Designing a minibinder against an NlpC/P60 domain-containing protein

The target is an NlpC/P60 domain-containing protein from Alcaligenaceae.

Target sequence: MHRSLKYMAAIGATSLLLAGCASRGPVAKVPASYSSPSISETYRDPVLERALTLTGTPYRYGGSTPDGMDCSGFVSYVFNESAGFRFPHNTAMIAKLSKPISRSDLKAGDFVFFNTFKPYSHMGIYIGNNEFVHAPSSRNNGKVRVDSLDSRYFAERFEDARTAFQ

Starting binder sequence: MTDEELERIAEKQLAQFKARNGGLPLTEDNMPAVHLAVMLEVLDRGEDPSLYEDKAAAILYRLKREQ

Co-folded model of the target and the binder:
């Protein structure tokens, strides 16, 4: 709780909630009336399989292709390719477009969000067994990888769980 | 870890970030990504990231001003 707010004060009056882990371009371009997705449950397995096949893809700020991805670019790519829904390349906007669920209701393909620097600054795709796949900028050239929601770092910075599925 | 070690980690992670991203400078928008990279290396060294988050952020904001 305390961790989530201290960097917001240091950053001042900027529109911080819209600057996810790897936003591309001006935030002001996001449509105010963009509809929330209502993706069929039948797409959970294709989403999971696509997300896992991207393990090892290099991290690239602003990237959303298999040549390099950041956290929201990874999610946007996976959902566009496997479920035909194009999320904006912005972590906070993906959160706004998705429906909150309890952590205990997480299913494969659902979203996990983190306050790694500020609210909704990082995200991944839940894959079951308290694990998620994501594209962090990390030491030794960052890549799409699997981490645990119980890891010391991510457990302490968990923001919420959300779903794009109906 | 010492302040000097944390500074070297931050400088290294920023340099690696720039190298992978065409020399892109540190900005408000990409700060969270670089900070995450620093914190994950702190974790990989067996240290508690919560002890270093504020110092790492301060170092990165200084590096941003100096670029």
């Amino acid at each position: 709780m305390h961790r989530s707010l201290k960097y917001m004060a240091a950053i001042g009056a900027t529109s911080l909630l819209l600057a996810g882990c790897a936003s591309r371009g001006p935030v002001a371009k996001v449509p105010a009336s963009y509809s929330s997705p209502s993706i069929s449950e039948t797409y959970r397995d294709p989403v999971l399989e696509r997300a896992l096949t991207l393990t090892g893809t290099p991290y690239r700020y602003g990237g959303s292709t298999p040549d390099g991805m950041d956290c929201s670019g990874f999610v946007s790519y996976v959902f566009n390719e496997s479920a035909g829904f194009r999320f904006p390349h912005n972590t906070a906007m993906i959160a706004k477009l998705s429906k909150p669920i309890s952590r205990s209701d997480l299913k494969a393909g659902d979203f996990v969000f983190f306050n790694t620097f500020k609210p909704y600054s990082h995200m991944g795709i839940y894959i079951g067994n308290n694990e998620f796949v994501h594209a962090p900028s990390s030491r030794n050239n960052g890549k799409v990888r699997v981490d645990s929601l119980d890891s010391r770092y991510f457990a302490e910075r968990f923001e919420d769980a959300r779903t794009a599925f109906q | 870890m010492t302040d000097e070690e944390l500074e070297r980690i931050a400088e290294k992670q920023l340099a690696q970030f720039k190298a992978r991203n065409g020399g892109l400078p540190l900005t408000e928008d990409n700060m969270p990504a670089v900070h995450l990279a620093v914190m994950l290396e702190v974790l990989d060294r067996g240290e508690d990231p919560s002890l270093y988050e504020d110092k790492a952020a301060a170092i990165l904001y200084r590096l941003k001003r100096e670029q």

All structures and binding outcomes here are predictions, and none has been checked by experiment.

We begin with R20→T/D44→T, and predicted binding is much weaker than for the starting binder. Originally, R20 in the binder's first helix rests against target N141, while D44 in its second helix forms a salt bridge with target R139. Threonine is uncharged and, being β-branched, a poor helix former. Either change could matter, but the binder cannot be placed reliably enough to tell.

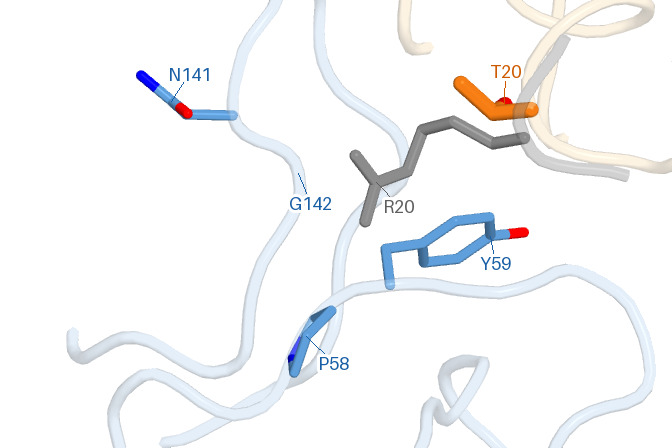
R20→T near target Y59, N141 and G142, with the old side chain in gray, the new one in orange and target residues in blue. These views use one predicted model apiece and draw its polar contacts as dashes; a bond that most other predictions lack is treated as absent in the text.

A33→G/D48→E also ranks far worse than the start. Binder A33 only grazes target C21, Y59 and S137, and glycine drops the C21 contact. In the loop after the second helix, E48 gains a salt bridge to target R152 but, like D48, sits close to the negative target E156. Glycine may loosen the helix by more than the new bridge repays.

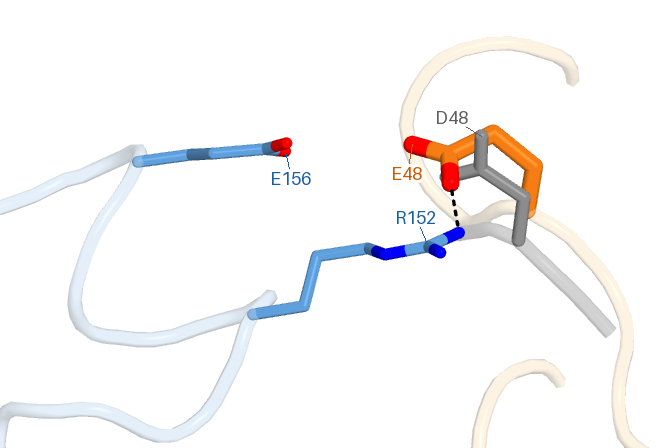
D48→E with target R152 and E156.

The calculation strongly disfavors M31→Y/P49→Y. Binder M31 normally lies against target F117, and P49, at the head of the third helix, against target Y153. Two bulky rings may be more than these sites can accommodate, though the resulting pose is too uncertain to show a clash.

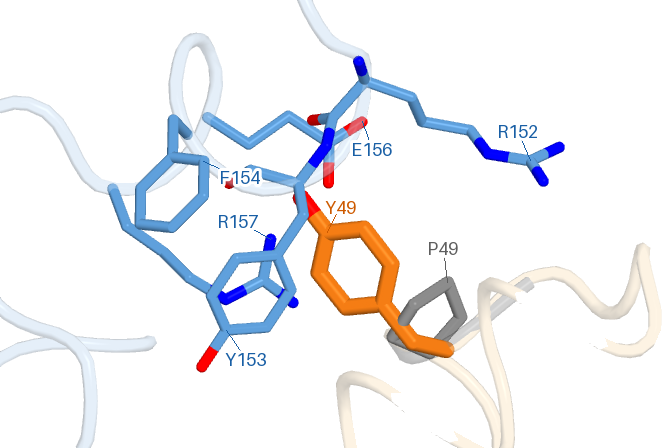
P49→Y, laid onto the earlier design's pose, with target R152, Y153 and R157.

H35→Y/D44→E is computed to be very unfavorable. Binder Y35 keeps the histidine's contact with target F117 and adds T116, E44 preserves the salt bridge to target R139, and binder R20 gains a backbone hydrogen bond with target R60. Nothing in these contacts explains the drop.

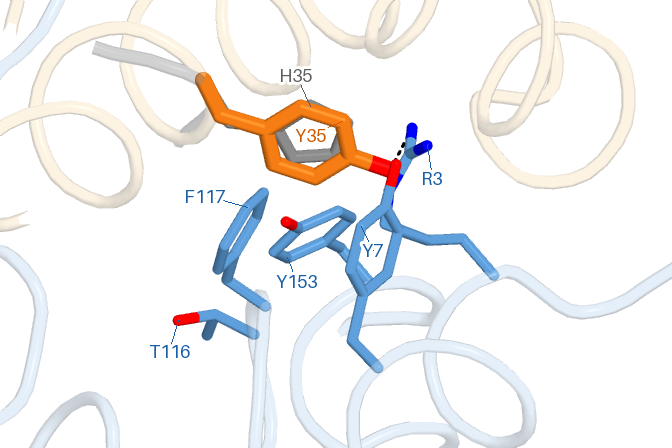
H35→Y with target T116, F117 and Y153.

With N21→E/A37→N, predicted binding is far weaker. In the start, binder N21 hydrogen-bonds to the backbone of target Y61, and A37 fits against target S137 and S138, close enough for a main-chain hydrogen bond to S137. Glutamate lacks asparagine's amide donor, and a larger residue at 37 may push the helix away. No dependable pose emerges to test either idea.

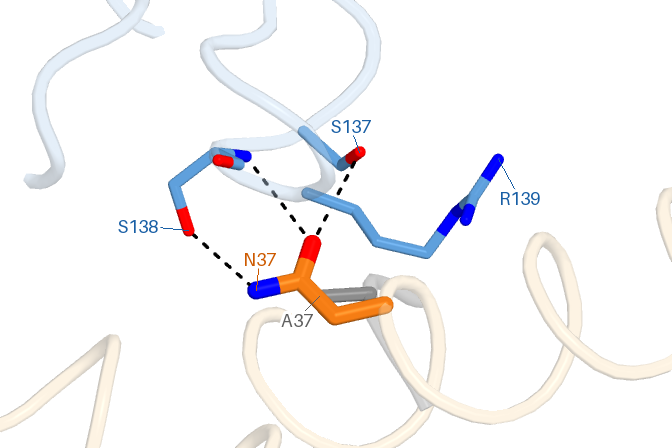
A37→N with target S137, S138 and R139.

E41→Q/P49→I ranks much worse, and its placement is unresolved. Binder E41 lies along target R139, so glutamine removes a negative charge beside an arginine. Isoleucine replaces the compact proline that meets target Y153 and probably helps start the binder's third helix.

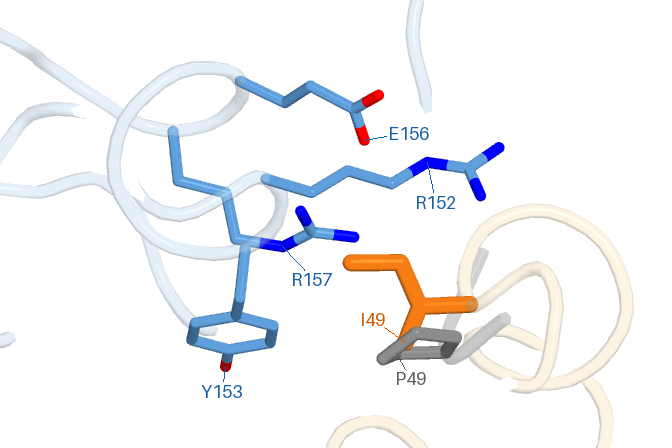
P49→I with target R152, Y153 and R157.

Next comes D54→R/A57→G, which is heavily disfavored. In the binder's third helix, D54 makes a salt bridge to target K6 and a hydrogen bond to target Y7, which A57 also touches. The new model is unreliable, but arginine would face a like charge, and glycine would remove packing while softening the helix.

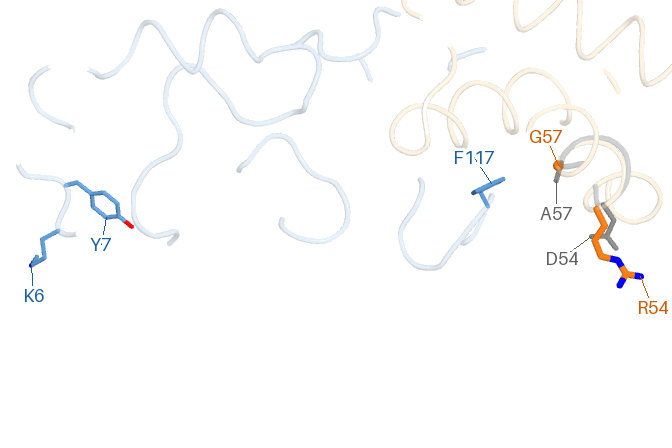
D54→R/A57→G with target K6, Y7 and F117.

For L43→I/E53→R, predicted binding is again much weaker, with no clear docking arrangement. Binder L43 only brushes target Y153, whereas E53 forms salt bridges with target R3 and R157. Putting an arginine between those arginines is a plausible cause, although the isoleucine's share is unknown.

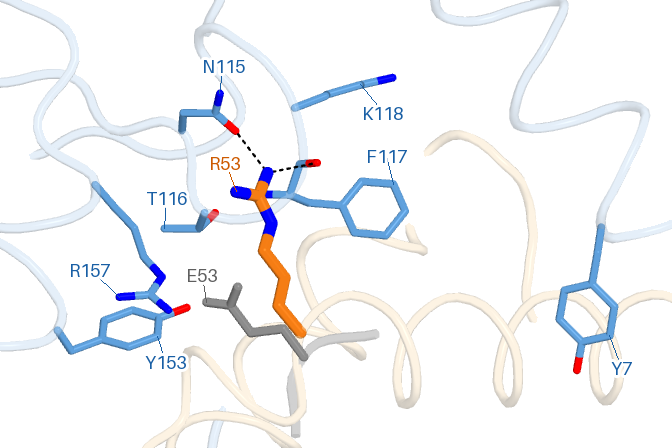
E53→R with target Y7, Y153 and R157.

D29→Y/L40→P ranks far below the start. Binder D29 is a loop residue with glancing contacts to target A19, G20 and Y61, while L40 nestles against target S138, Y153 and F154. Proline would be expected to disrupt the second helix as well as that packing, but the model is too uncertain to confirm it.

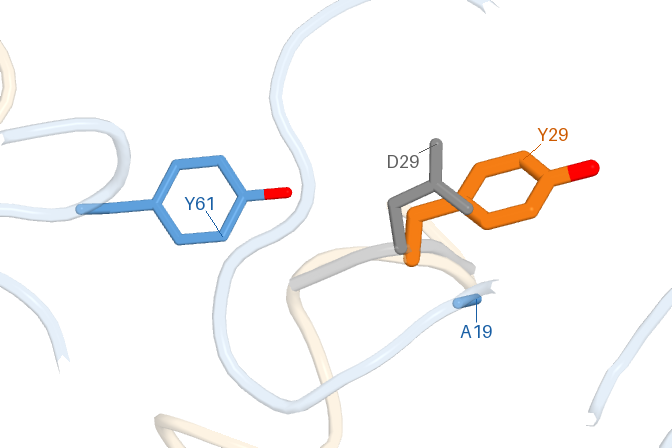
D29→Y, laid onto the earlier design's pose, with target A19 and Y61.

R20→Q on its own leaves predicted binding essentially unchanged. The binder trades arginine's contact with target N141 for a hydrogen bond from glutamine to the backbone of target G142. A positive charge therefore seems dispensable here. The starting binder remains the current lead.

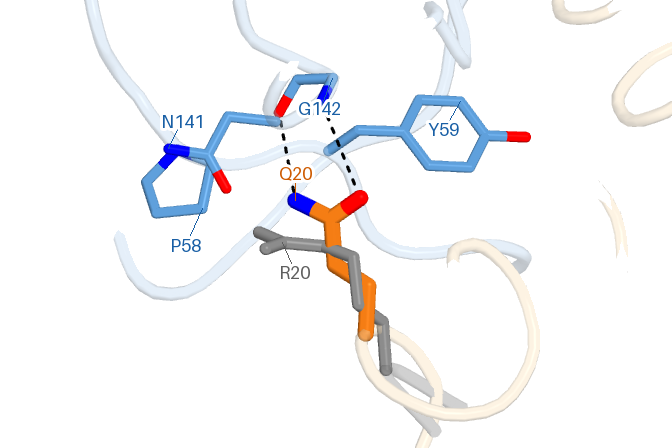
R20→Q with target Y59, N141 and G142.

The pair H35→I/E41→W is strongly disfavored. Binder I35 still touches target F117 and W41 still touches target R139, but binder M31 and P32 come away from F117, and D44 packs less closely with R139. Binder E28 and P32 instead meet target K118. This rearrangement apparently gives up more than it gains.

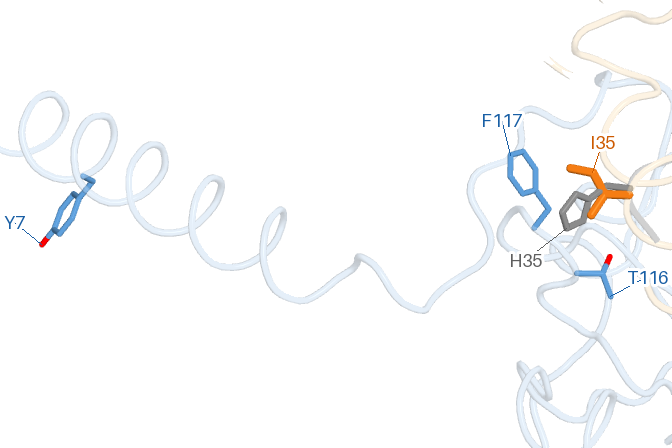
H35→I with target Y7, T116 and F117.

L24→D/D54→N is computed to be highly unfavorable. Binder L24, in the loop after the first helix, covers target Y61, and D54 engages target K6 and Y7. Neither replacement holds a consistent contact. Binder R20 also leaves target N141, although L40 gains target P136. Losing both hydrophobic cover and a salt bridge could account for the result.

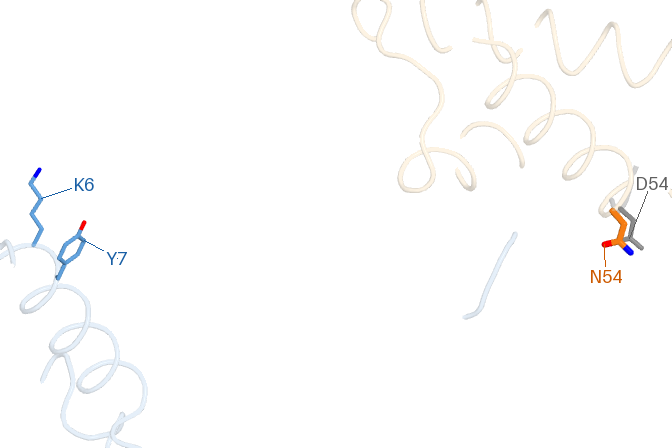
D54→N with target K6 and Y7.

Predicted binding weakens sharply with E53→Q/A57→H. Binder Q53 manages a hydrogen bond to target R157, but the glutamate's salt bridges to target R3 and R157 are gone. Binder H57 touches target F117 where alanine touched Y7, and L40 loses target S138. As with arginine at 53, loss of the acid is a reasonable suspect, without being isolated.

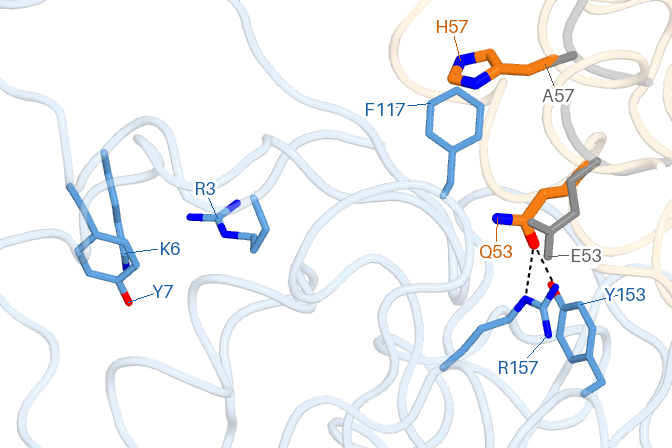
E53→Q/A57→H with target R3, Y7, F117 and R157.

L24→Y/N30→E ranks far worse than the current lead. Both original binder residues lie against target Y61, so a larger ring and a new charge arrive around the same tyrosine. They may crowd it, though the calculation settles on no trustworthy pose.

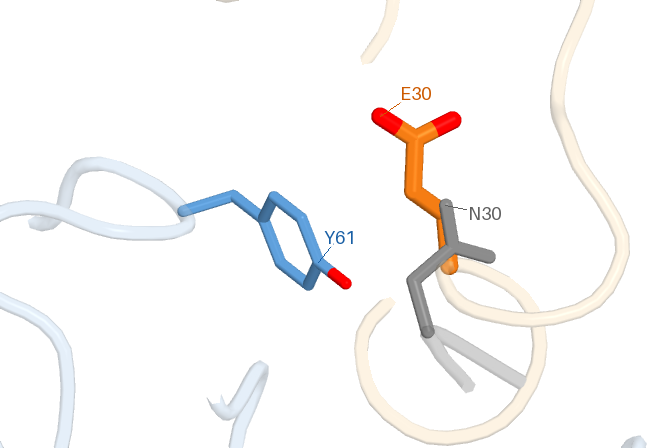
N30→E with target Y61.

With L43→D alone, predicted binding is stronger. Leucine made only marginal contact with target Y153, whereas aspartate forms a salt bridge with target R152, and binder P49 now rests against that arginine too. The likely gain comes from replacing an underused hydrophobic side chain with a complementary charge. This design becomes the current lead.

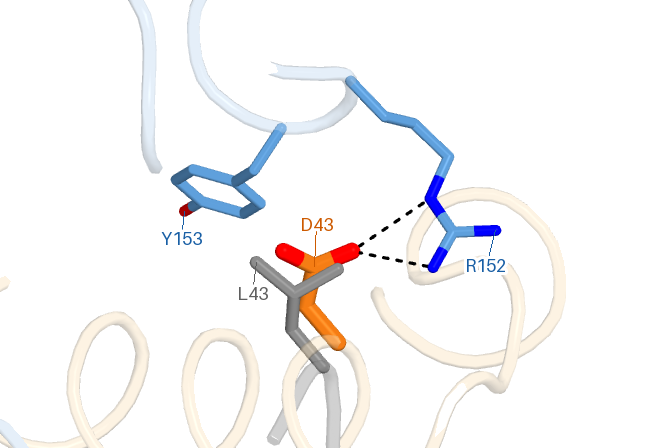
L43→D with target R152 and Y153.

Adding R20→Q/A33→D to that lead is favored by the calculation. Binder Q20 retains contact with target N141 and hydrogen-bonds to the backbone of G142. At binder position 33, a backbone hydrogen bond with target S137 gives way to packing and hydrogen bonding with target Y59, which binder F17 now reaches as well. The apparent costs are that D33 sits near the negative target D70 and binder A37 loses its main-chain bond to S137. Since R20→Q was neutral earlier, D33 may be the main contributor, but it is never tested alone. Both mutations are carried forward.

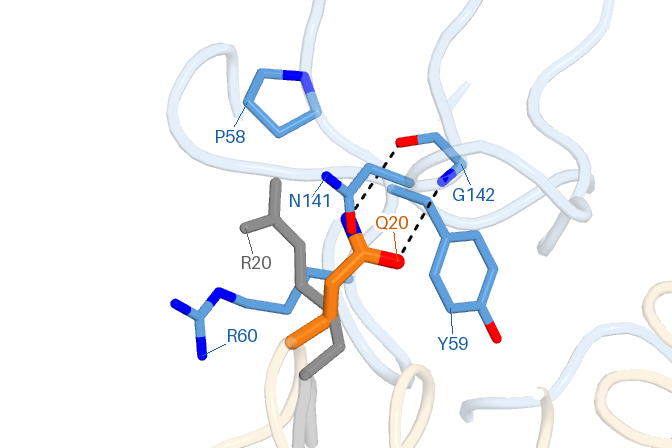
R20→Q with target Y59, N141 and G142.

Q13→R/D44→E ranks better than the current lead and replaces it. Binder R13 lies against target R139, as glutamine did, despite the like charge. The longer E44 keeps the salt bridge to R139 and reaches target R145 too. Binder Q16 and Q20 now hydrogen-bond to the backbone of target N141, Q20 letting go of G142, and P32 meets target A22. The added bridge is an attractive explanation, but D44→E also appeared in the much weaker design with H35→Y, where it did not reach R145. Any benefit may depend on its surroundings.

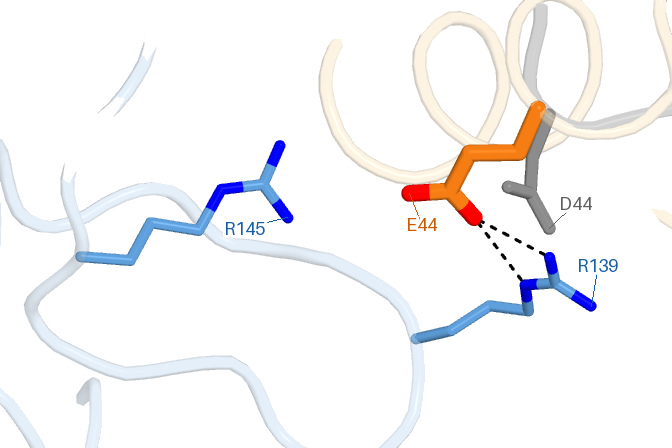
D44→E with target R139 and R145.

L40→I/E47→V is computed to be unfavorable against this lead. Binder I40 touches target S138 but gives up leucine's contacts with target Y153 and F154. V47 retains the backbone hydrogen bond with target R152, though it removes a nearby negative charge. Binder Q16 gains contact with target R139, but R45 comes close to that like charge, and P32 leaves target A22. The lost aromatic packing suggests that leucine's shape matters.

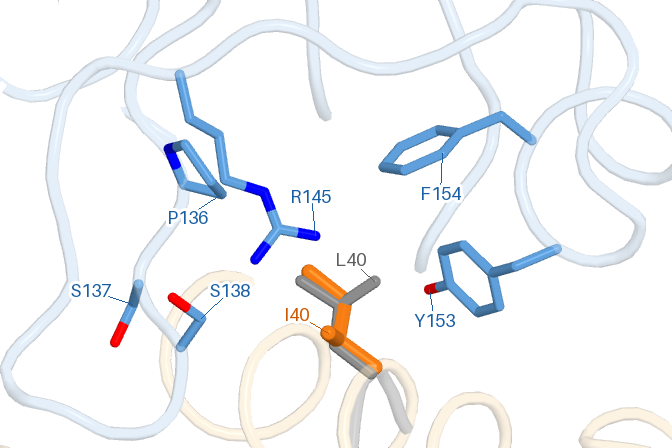
L40→I with target S138, Y153 and F154.

N21→L gives weaker predicted binding than the current lead. Leucine still touches target Y61 but cannot make asparagine's hydrogen bond to its backbone. Binder L24, D29 and N30 all lose their hold on Y61 too, and a new contact between binder L40 and target P136 does not make up for it. N21 thus appears to organize the whole loop around this tyrosine.

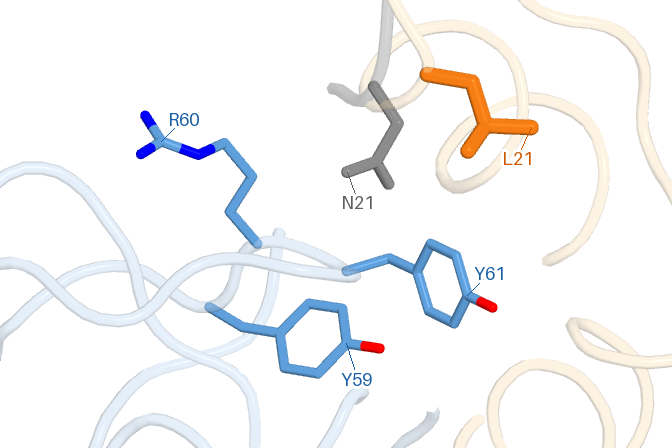
N21→L with target Y59, R60 and Y61.

The best design overall carries Q13→R/R20→Q/A33→D/L43→D/D44→E. It ranks far better than the start, and its interface is predicted with confidence.

Final binder sequence: MTDEELERIAEKRLAQFKAQNGGLPLTEDNMPDVHLAVMLEVDERGEDPSLYEDKAAAILYRLKREQ

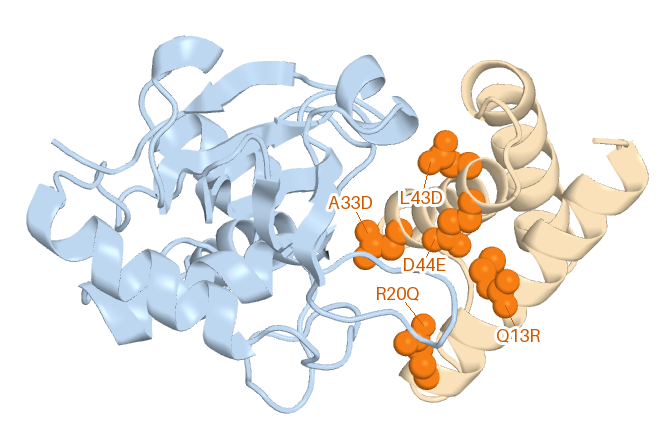
The whole final complex, with the target in pale blue, the binder in pale orange and side chains that differ from the start as orange spheres.

For this target, the predictions favor a second helix that fits closely against the aromatic surface. Binder M31, P32 and H35 meet target F117, while L36, M39 and L40, joined by P49, gather around target Y153. A small A37 sits against target S137 and S138. On the other flank, binder F17, L24 and N30 surround target Y61, secured by the amide of N21. Binder Q16 and Q20 supply polar groups for the target backbone around N141, and D33 engages target Y59.

The predictions also favor acids facing the target's arginines: binder D43 for R152, E44 for R139 and R145, and E53 for R157, with E41 alongside R139. The support is firmest for D43 and N21, where single mutations isolate the effect.

Disfavored designs include those that neutralize or reverse binder E53 or D54, although D54's contact is absent from the final model. Others put glycine or proline into the helices, enlarge positions 31, 35, 37 or 49, or replace L24 or L40. Those warnings come from paired mutations and are best read as tendencies. The clearest thing to avoid is trading the hydrogen-bonding side chain at binder position 21 for a purely hydrophobic one.